# Side-chain swaps in an antibody against a sigma factor domain

A phenylalanine stands out from a helix of the target, offering its ring to both chains of the starting antibody Fv. The target is an RNA polymerase sigma factor 70 region 4 type 2 domain-containing protein from Paenibacillus larvae.

Target sequence: MEEQIRNDILHQAINQLKPKYRQIIIEFYFQEKPYKEIAQRLGLSQQALAQTLFRARKKLLHYFSKKWGRQTP

Starting design: VH: EVQLVQSGGGLVQPGRSLRLSCTASGFTSSKSYVSWVRQAPGKGLEWVGFIRNKANGGTTEYAASVKGRFTISRDDSKSIAYLQMNSLKTEDTAVYYCTRLDDDIFYWGQGTLVTVSS VL: DVVMTQSPLSLPVTPGEPASISCRSSQSLLRRIFSLRFDWYLQKPGQSPQLLIYLEVVRLSGVPDRFSGSGSGTDFTLKISRVEAEDVGVYYCMQGFYDPPITFGPGTKVDIK

Computed backbone of the complex, before any changes:
């Protein structure tokens, strides 16, 4: 039950991300695509992709924490 | 250039207190989190705790092994962070490092030895 | 709590040959999203830990390109394509930043045979 609620809030937070950030999060964490594949599609080095993912994850945590309210992970 | 210079440390008896200092230069210290990490002789690295920057409330988090005994604080006007260690135990004997995150990179101080022995 | 493991714990190497160090996290993939950091450090004898690779794959400026990081999900690898004598020391993986506690692996001691 709590895991279901957490997953629902996570998906809501993902939907608040900019399309670029949302797509990279989905591809890497949910579709489990390797850095190499995502980086090639975007014309980025793997290092540049890793830094972009870091920024996307920071934004995601921000949205998730606001929706979760009293329980920041 | 970012530099973290540590001071304090030394030999103390169990049950006593000691305060370590970590002075930063070369960046805006108020924006960084400050972590303390320790390394017992011949052992690995152990996170002790951190203090968040002002923008994130300036709140602290501690490892279970030191919670209630250690306090982390910061004075951003002086670019100094502190580790107050109370009720010291022999298992607290370690080299203590301060770390700060700046521009996605963790910078480390030179380490300060704390020996807790009778 | 997140448990980090490393393999091997001791790694004798011959200069010029490749080396590989593995690190594994006990946390799930979704919890990994919020950890934000996975870094590799080298502690040379008598020195403070030094950052080699951050954000899983990003090599710090000044770190030789013989060092590379990779990983997916809960498994991460540091590779040294051709080991040099100066690479001796203890290698630690680290995870976490906004998701306390910050956790280190137990270390892998790299020595020359």

All structures and outcomes here are computed, not measured. Binder residues carry HC (heavy chain) or LC (light chain), and numbered residues without a prefix belong to the target. Numbering runs sequentially along each chain.

That phenylalanine is Phe54. Around it, the binder's CDR-L1 loop reaches Tyr29, Arg57 and a hydrophobic patch, while CDR-L2 lies against Tyr35, Gln47, Ala50 and Gln51.

## HC p.Asp104Phe, LC p.Glu56Ala and LC p.Asp99Pro

Q: What follows when three acidic residues become nonpolar?

A: Predicted binding is about the same, so the starting design stays. In a shifted pose, HC Phe104 in CDR-H3 keeps the Phe54 contact and adds Gln51 and Arg55. LC Ala56 loses glutamate's hydrogen bond to Tyr35, and LC position 99 still lacks a stable contact. Gains and losses may cancel.

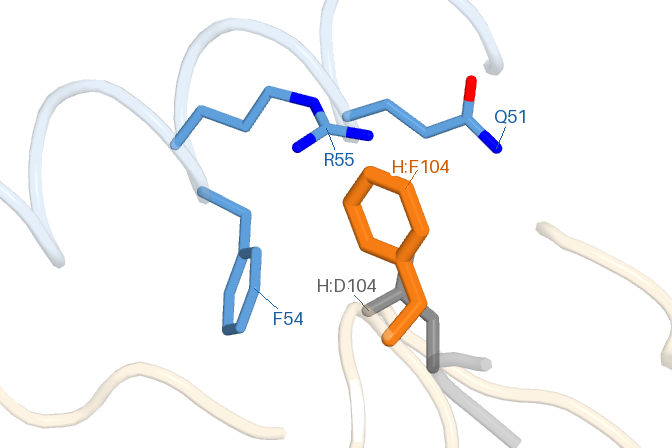
HC p.Asp104Phe, with the old side chain gray, the new one orange, and target Gln51, Phe54 and Arg55 blue. These views use one predicted model apiece and draw its polar contacts as dashes; a bond that most other predictions lack is treated as absent in the text.

## LC p.Ile33Asp

Q: How does aspartate compare with isoleucine in CDR-L1?

A: It is predicted to diminish binding. LC Ile33 rests on Tyr29 and hydrogen-bonds through its backbone to Arg57. The variant cannot be placed reliably, perhaps because burying a charge here is costly.

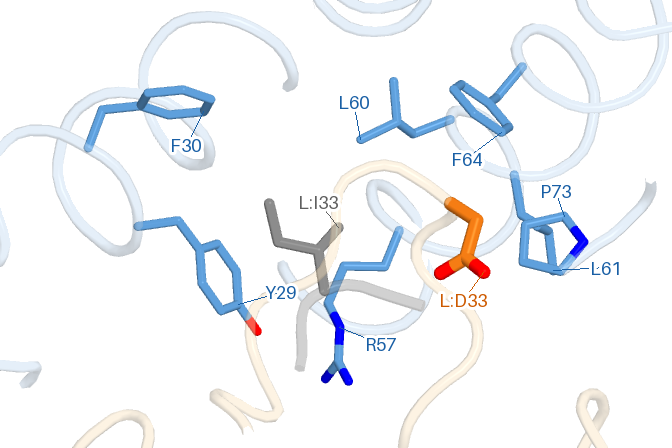
LC p.Ile33Asp overlaid on the earlier pose, near Tyr29, Phe30 and Arg57.

## LC p.Val58Asp

Q: What does aspartate do in CDR-L2?

A: The variant underperforms in silico. LC Val58 sits against Gln47, whereas its replacement yields no dependable pose. Even this polar target residue may be better served by nonpolar packing.

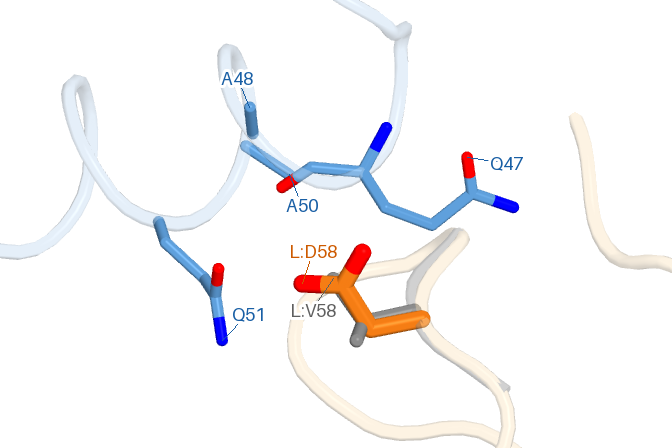
LC p.Val58Asp overlaid on the earlier pose, near Gln47, Ala50 and Gln51.

## LC p.Leu60Ala

Q: Does shortening this CDR-L2 leucine matter?

A: The swap is predicted to be harmless, but is not kept. LC Leu60 has no lasting target contact to lose, although the variant's uncertain pose makes that explanation tentative.

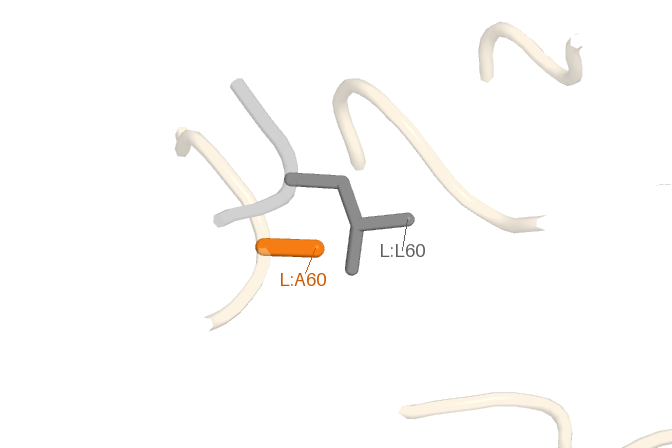
LC p.Leu60Ala, with no target residue near enough to show.

## HC p.Lys31Ser

Q: What happens when a CDR-H1 lysine becomes serine?

A: Predicted binding is stronger, making this the best design so far. Neither residue steadily touches the target, so contacts do not explain the gain. Removing a positive charge might suit a target rich in lysine and arginine.

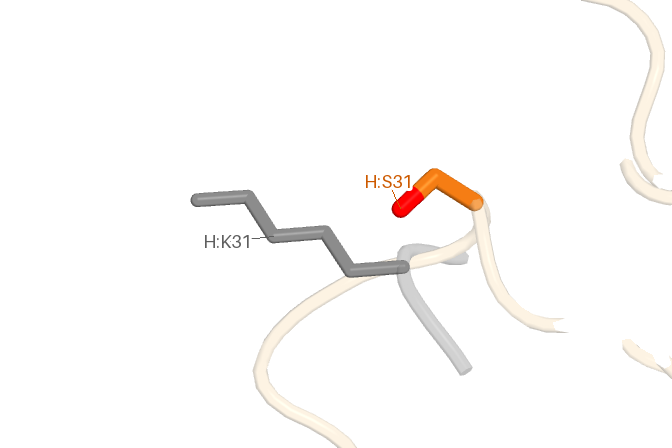
HC p.Lys31Ser, with no target residue in drawing range.

## LC p.Leu36Trp

Q: How does tryptophan fare at this CDR-L1 position?

A: The variant is a poorer predicted binder. LC Leu36 lies against Phe54 and Arg57. In a shifted pose, tryptophan keeps Arg57 and bonds to it through its backbone, but trades Phe54 for Phe28 and Tyr29. Despite gains elsewhere, LC Leu29 leaves Tyr29, suggesting that the bulky ring displaces the loop.

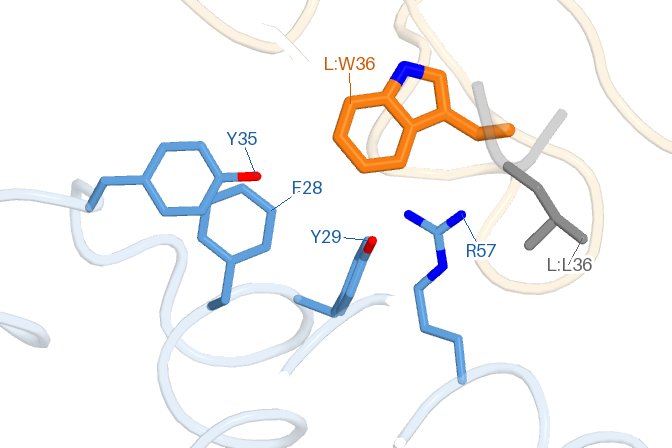
LC p.Leu36Trp near Phe28, Tyr29 and Arg57, with the old binder overlaid on the new pose.

## LC p.Leu30Gly, LC p.Leu36Asp and LC p.Arg37Trp

Q: What comes of changing these CDR-L1 residues together?

A: Predicted binding is far weaker, and no reliable pose emerges. Previously, LC Leu30 meets Phe30, while LC Leu36 covers Phe54 and Arg57, which LC Arg37 only grazes. Losing the leucines' hydrophobic surface is a plausible cause, but no swap can be blamed individually.

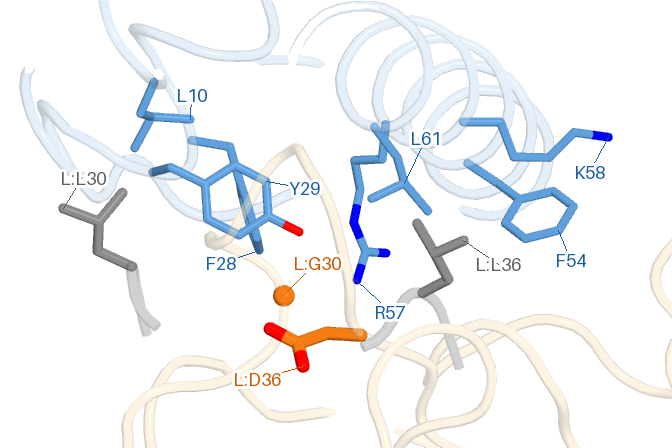
LC p.Leu36Asp and LC p.Leu30Gly overlaid on the earlier pose, near Leu10, Tyr29, Phe54 and Arg57.

## LC p.Leu30Ile, LC p.Phe38Tyr and LC p.Leu60Phe

Q: What do these swaps across CDR-L1 and CDR-L2 do?

A: Together they are predicted to boost binding, and all are kept. LC Ile30 meets Arg6 and Pro73 instead of Phe30, while LC positions 38 and 60 remain without stable contacts. LC Phe34 gains Pro73, and LC Leu36 gains a backbone hydrogen bond to Arg57. CDR-L1 may sit more snugly, though the credit cannot be divided.

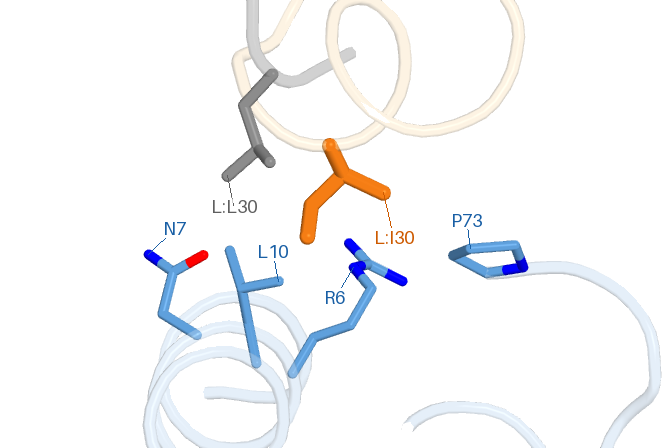
LC p.Leu30Ile near Arg6, Leu10 and Pro73, with the old binder overlaid on the new pose.

## LC p.Leu55His

Q: How does histidine compare with leucine in CDR-L2?

A: It is predicted to be harmful. LC Leu55 spans Ala50, Gln51 and Phe54, but histidine retains only Phe54. Its flat, polar ring probably fits this helix face less well.

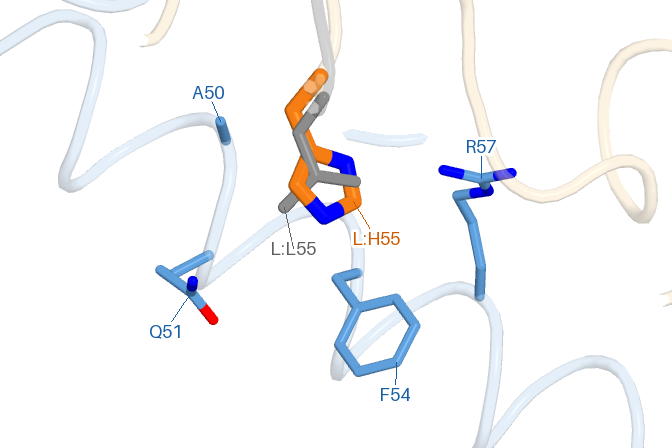
LC p.Leu55His beside Ala50, Gln51 and Phe54.

## LC p.Asp99Gln

Q: What if this CDR-L3 acid becomes a longer, neutral amide?

A: The variant outperforms the best design so far in silico and replaces it. LC Asp99 only brushes Thr72, whereas glutamine rests against Pro73. HC Arg52 and HC Thr59 also gain hydrogen bonds to Gln71, so the benefit may come from securing the target's tail.

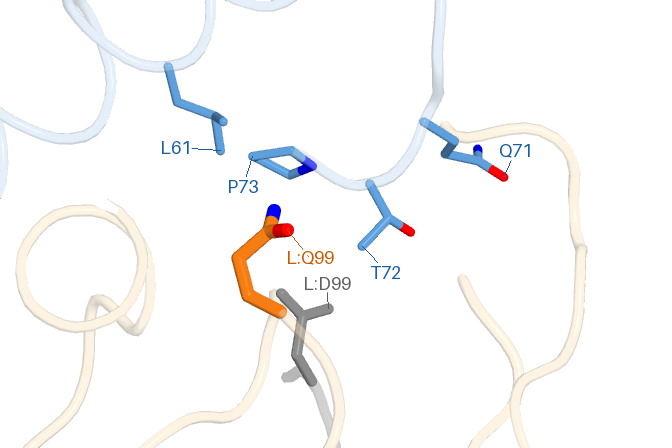
LC p.Asp99Gln beside Gln71, Thr72 and Pro73.

## LC p.Phe34Tyr

Q: What does an added hydroxyl do on this CDR-L1 ring?

A: It is predicted to diminish binding sharply. LC Phe34 nestles among target Leu10, Leu60, Leu61, Phe64 and Pro73. Tyrosine keeps only Leu61 and Phe64, probably because its hydroxyl is unwelcome in this hydrophobic patch. HC Arg52 and HC Asn56 also lose Gln71, and LC Arg31 approaches the similarly charged Arg6.

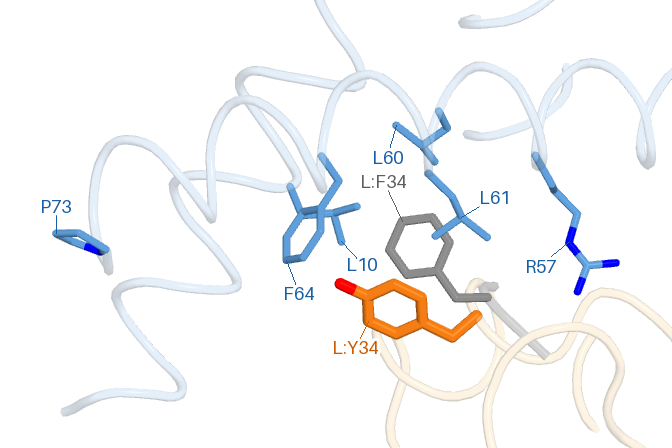
LC p.Phe34Tyr among target Leu10, Leu60, Leu61, Phe64 and Pro73.

## LC p.Ile33Met

Q: How does an unbranched hydrophobic side chain fare here?

A: Predicted binding weakens. LC Ile33 touches Tyr29 and Arg57; methionine keeps Tyr29 but exchanges Arg57 for Leu10. HC Arg52 and HC Thr59 lose their bonds to Gln71. With the aspartate result, this suggests that both shape and nonpolar character matter.

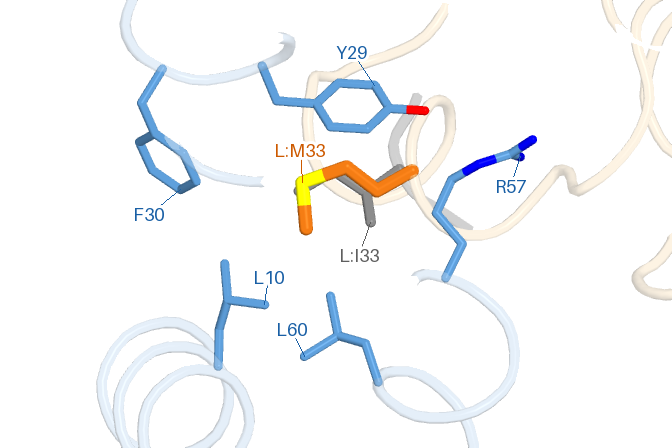
LC p.Ile33Met beside Leu10, Tyr29 and Arg57.

## LC p.Val57Phe

Q: What follows when this CDR-L2 valine becomes aromatic?

A: A poorer predicted binder results. LC Val57 meets Tyr35 and Gln46, whereas phenylalanine meets Tyr35 and Phe28. LC Glu56 gains a salt bridge to Arg57 but loses its packing against Tyr35, and contacts with Ala50 and Pro34 disappear. The ring may crowd its neighbours out of place.

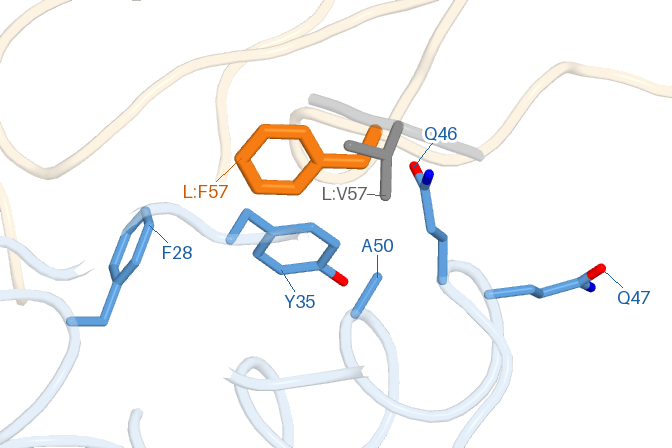
LC p.Val57Phe beside Phe28, Tyr35 and Gln46.

## HC p.Arg52Tyr

Q: How does tyrosine compare with arginine in CDR-H2?

A: It underperforms in silico. HC Arg52 lies against Gln71 and hydrogen-bonds to it, while tyrosine finds no lasting partner. HC Asn56 and HC Thr59 lose Gln71 too, suggesting that the long, flexible donor supports a shared network.

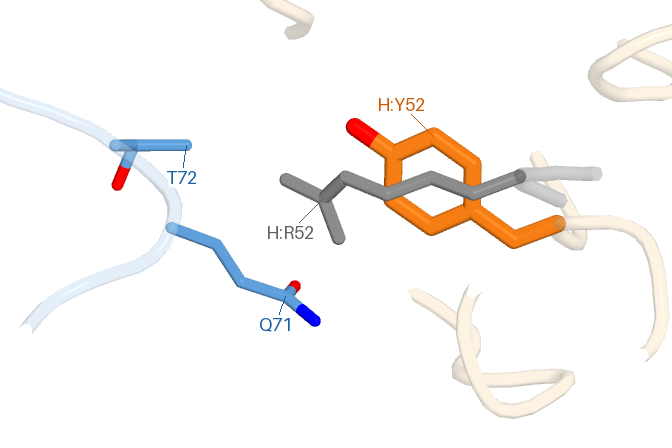
HC p.Arg52Tyr beside Gln71 and Thr72.

## HC p.Ile105Ser

Q: What happens when this CDR-H3 residue becomes small and polar?

A: The swap is predicted to be helpful and is carried forward. Neither side chain holds a target contact, but nearby HC Asp103 now presses against Phe54 and forms a salt bridge with Lys58. Serine may act indirectly by letting the loop settle differently.

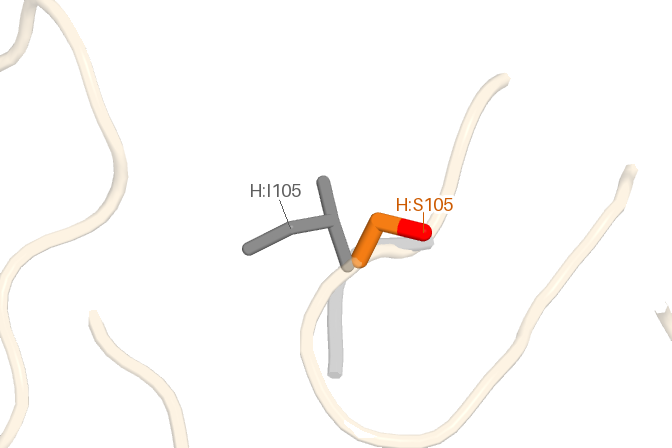
HC p.Ile105Ser, with no target residue close enough to appear.

## LC p.Leu36Tyr

Q: What does tyrosine do in place of this CDR-L1 leucine?

A: It is predicted to diminish binding. Tyrosine preserves leucine's contacts with Phe54 and Arg57, adding Lys58, Leu61 and a hydrogen bond to the Arg57 backbone. However, LC Ile33 loses its backbone bond to Arg57, and LC Leu55 leaves Gln51. As with tryptophan, extra bulk seems to disturb neighbouring contacts.

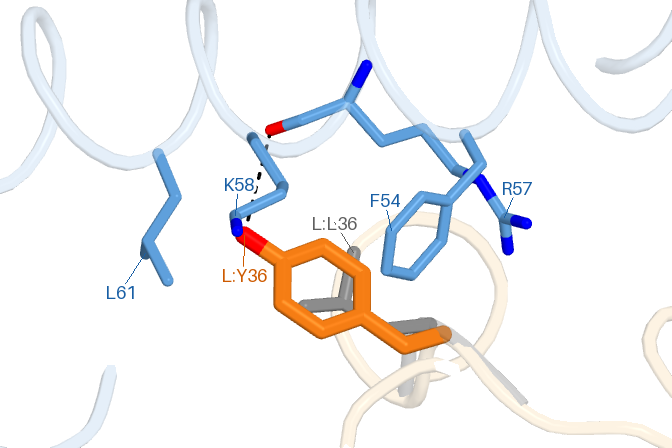
LC p.Leu36Tyr beside Phe54, Arg57, Lys58 and Leu61.

## The resulting design

The best design overall is a far better predicted binder than the start, with a confidently modelled interface. It carries HC p.Lys31Ser, HC p.Ile105Ser, LC p.Leu30Ile, LC p.Phe38Tyr, LC p.Leu60Phe and LC p.Asp99Gln.

Final design: VH: EVQLVQSGGGLVQPGRSLRLSCTASGFTSSSSYVSWVRQAPGKGLEWVGFIRNKANGGTTEYAASVKGRFTISRDDSKSIAYLQMNSLKTEDTAVYYCTRLDDDSFYWGQGTLVTVSS VL: DVVMTQSPLSLPVTPGEPASISCRSSQSLIRRIFSLRYDWYLQKPGQSPQLLIYLEVVRFSGVPDRFSGSGSGTDFTLKISRVEAEDVGVYYCMQGFYQPPITFGPGTKVDIK

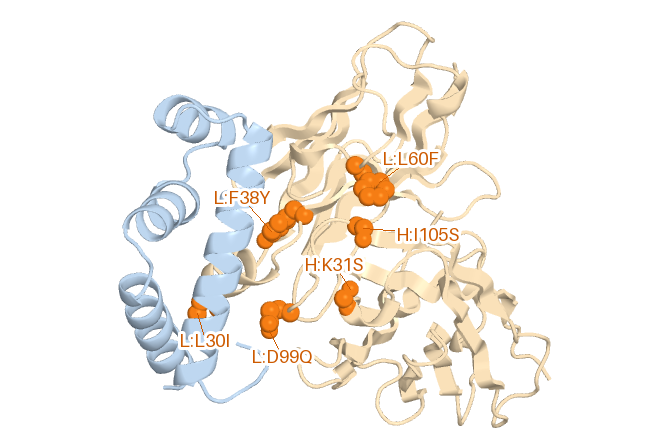
The final complex, with the target pale blue, the binder pale orange and changed side chains as orange spheres.

## What this target wants

The predictions favor a closely fitted, nonpolar light-chain surface. In CDR-L1, that means LC Phe34 in the hydrophobic patch, branched LC Ile33 against Tyr29 and Arg57, and LC Leu36 against Phe54 and Arg57. In CDR-L2, it means aliphatic side chains: LC Leu55 across Ala50, Gln51 and Phe54, LC Val57 at Tyr35, and LC Val58 at Gln47.

Around this core, they favor polar partners: HC Arg52 bonding to Gln71, neutral LC Gln99 beside Pro73, and acidic HC Asp103 pairing with Lys58. Serine is preferred over the starting residues at HC positions 31 and 105, despite making no steady contact.

The predictions argue against a hydroxyl on LC Phe34, aspartate at LC positions 33 and 58, methionine at LC position 33, and rings at LC positions 36, 55 and 57 or HC position 52. A larger side chain can touch more of the target and still weaken predicted binding.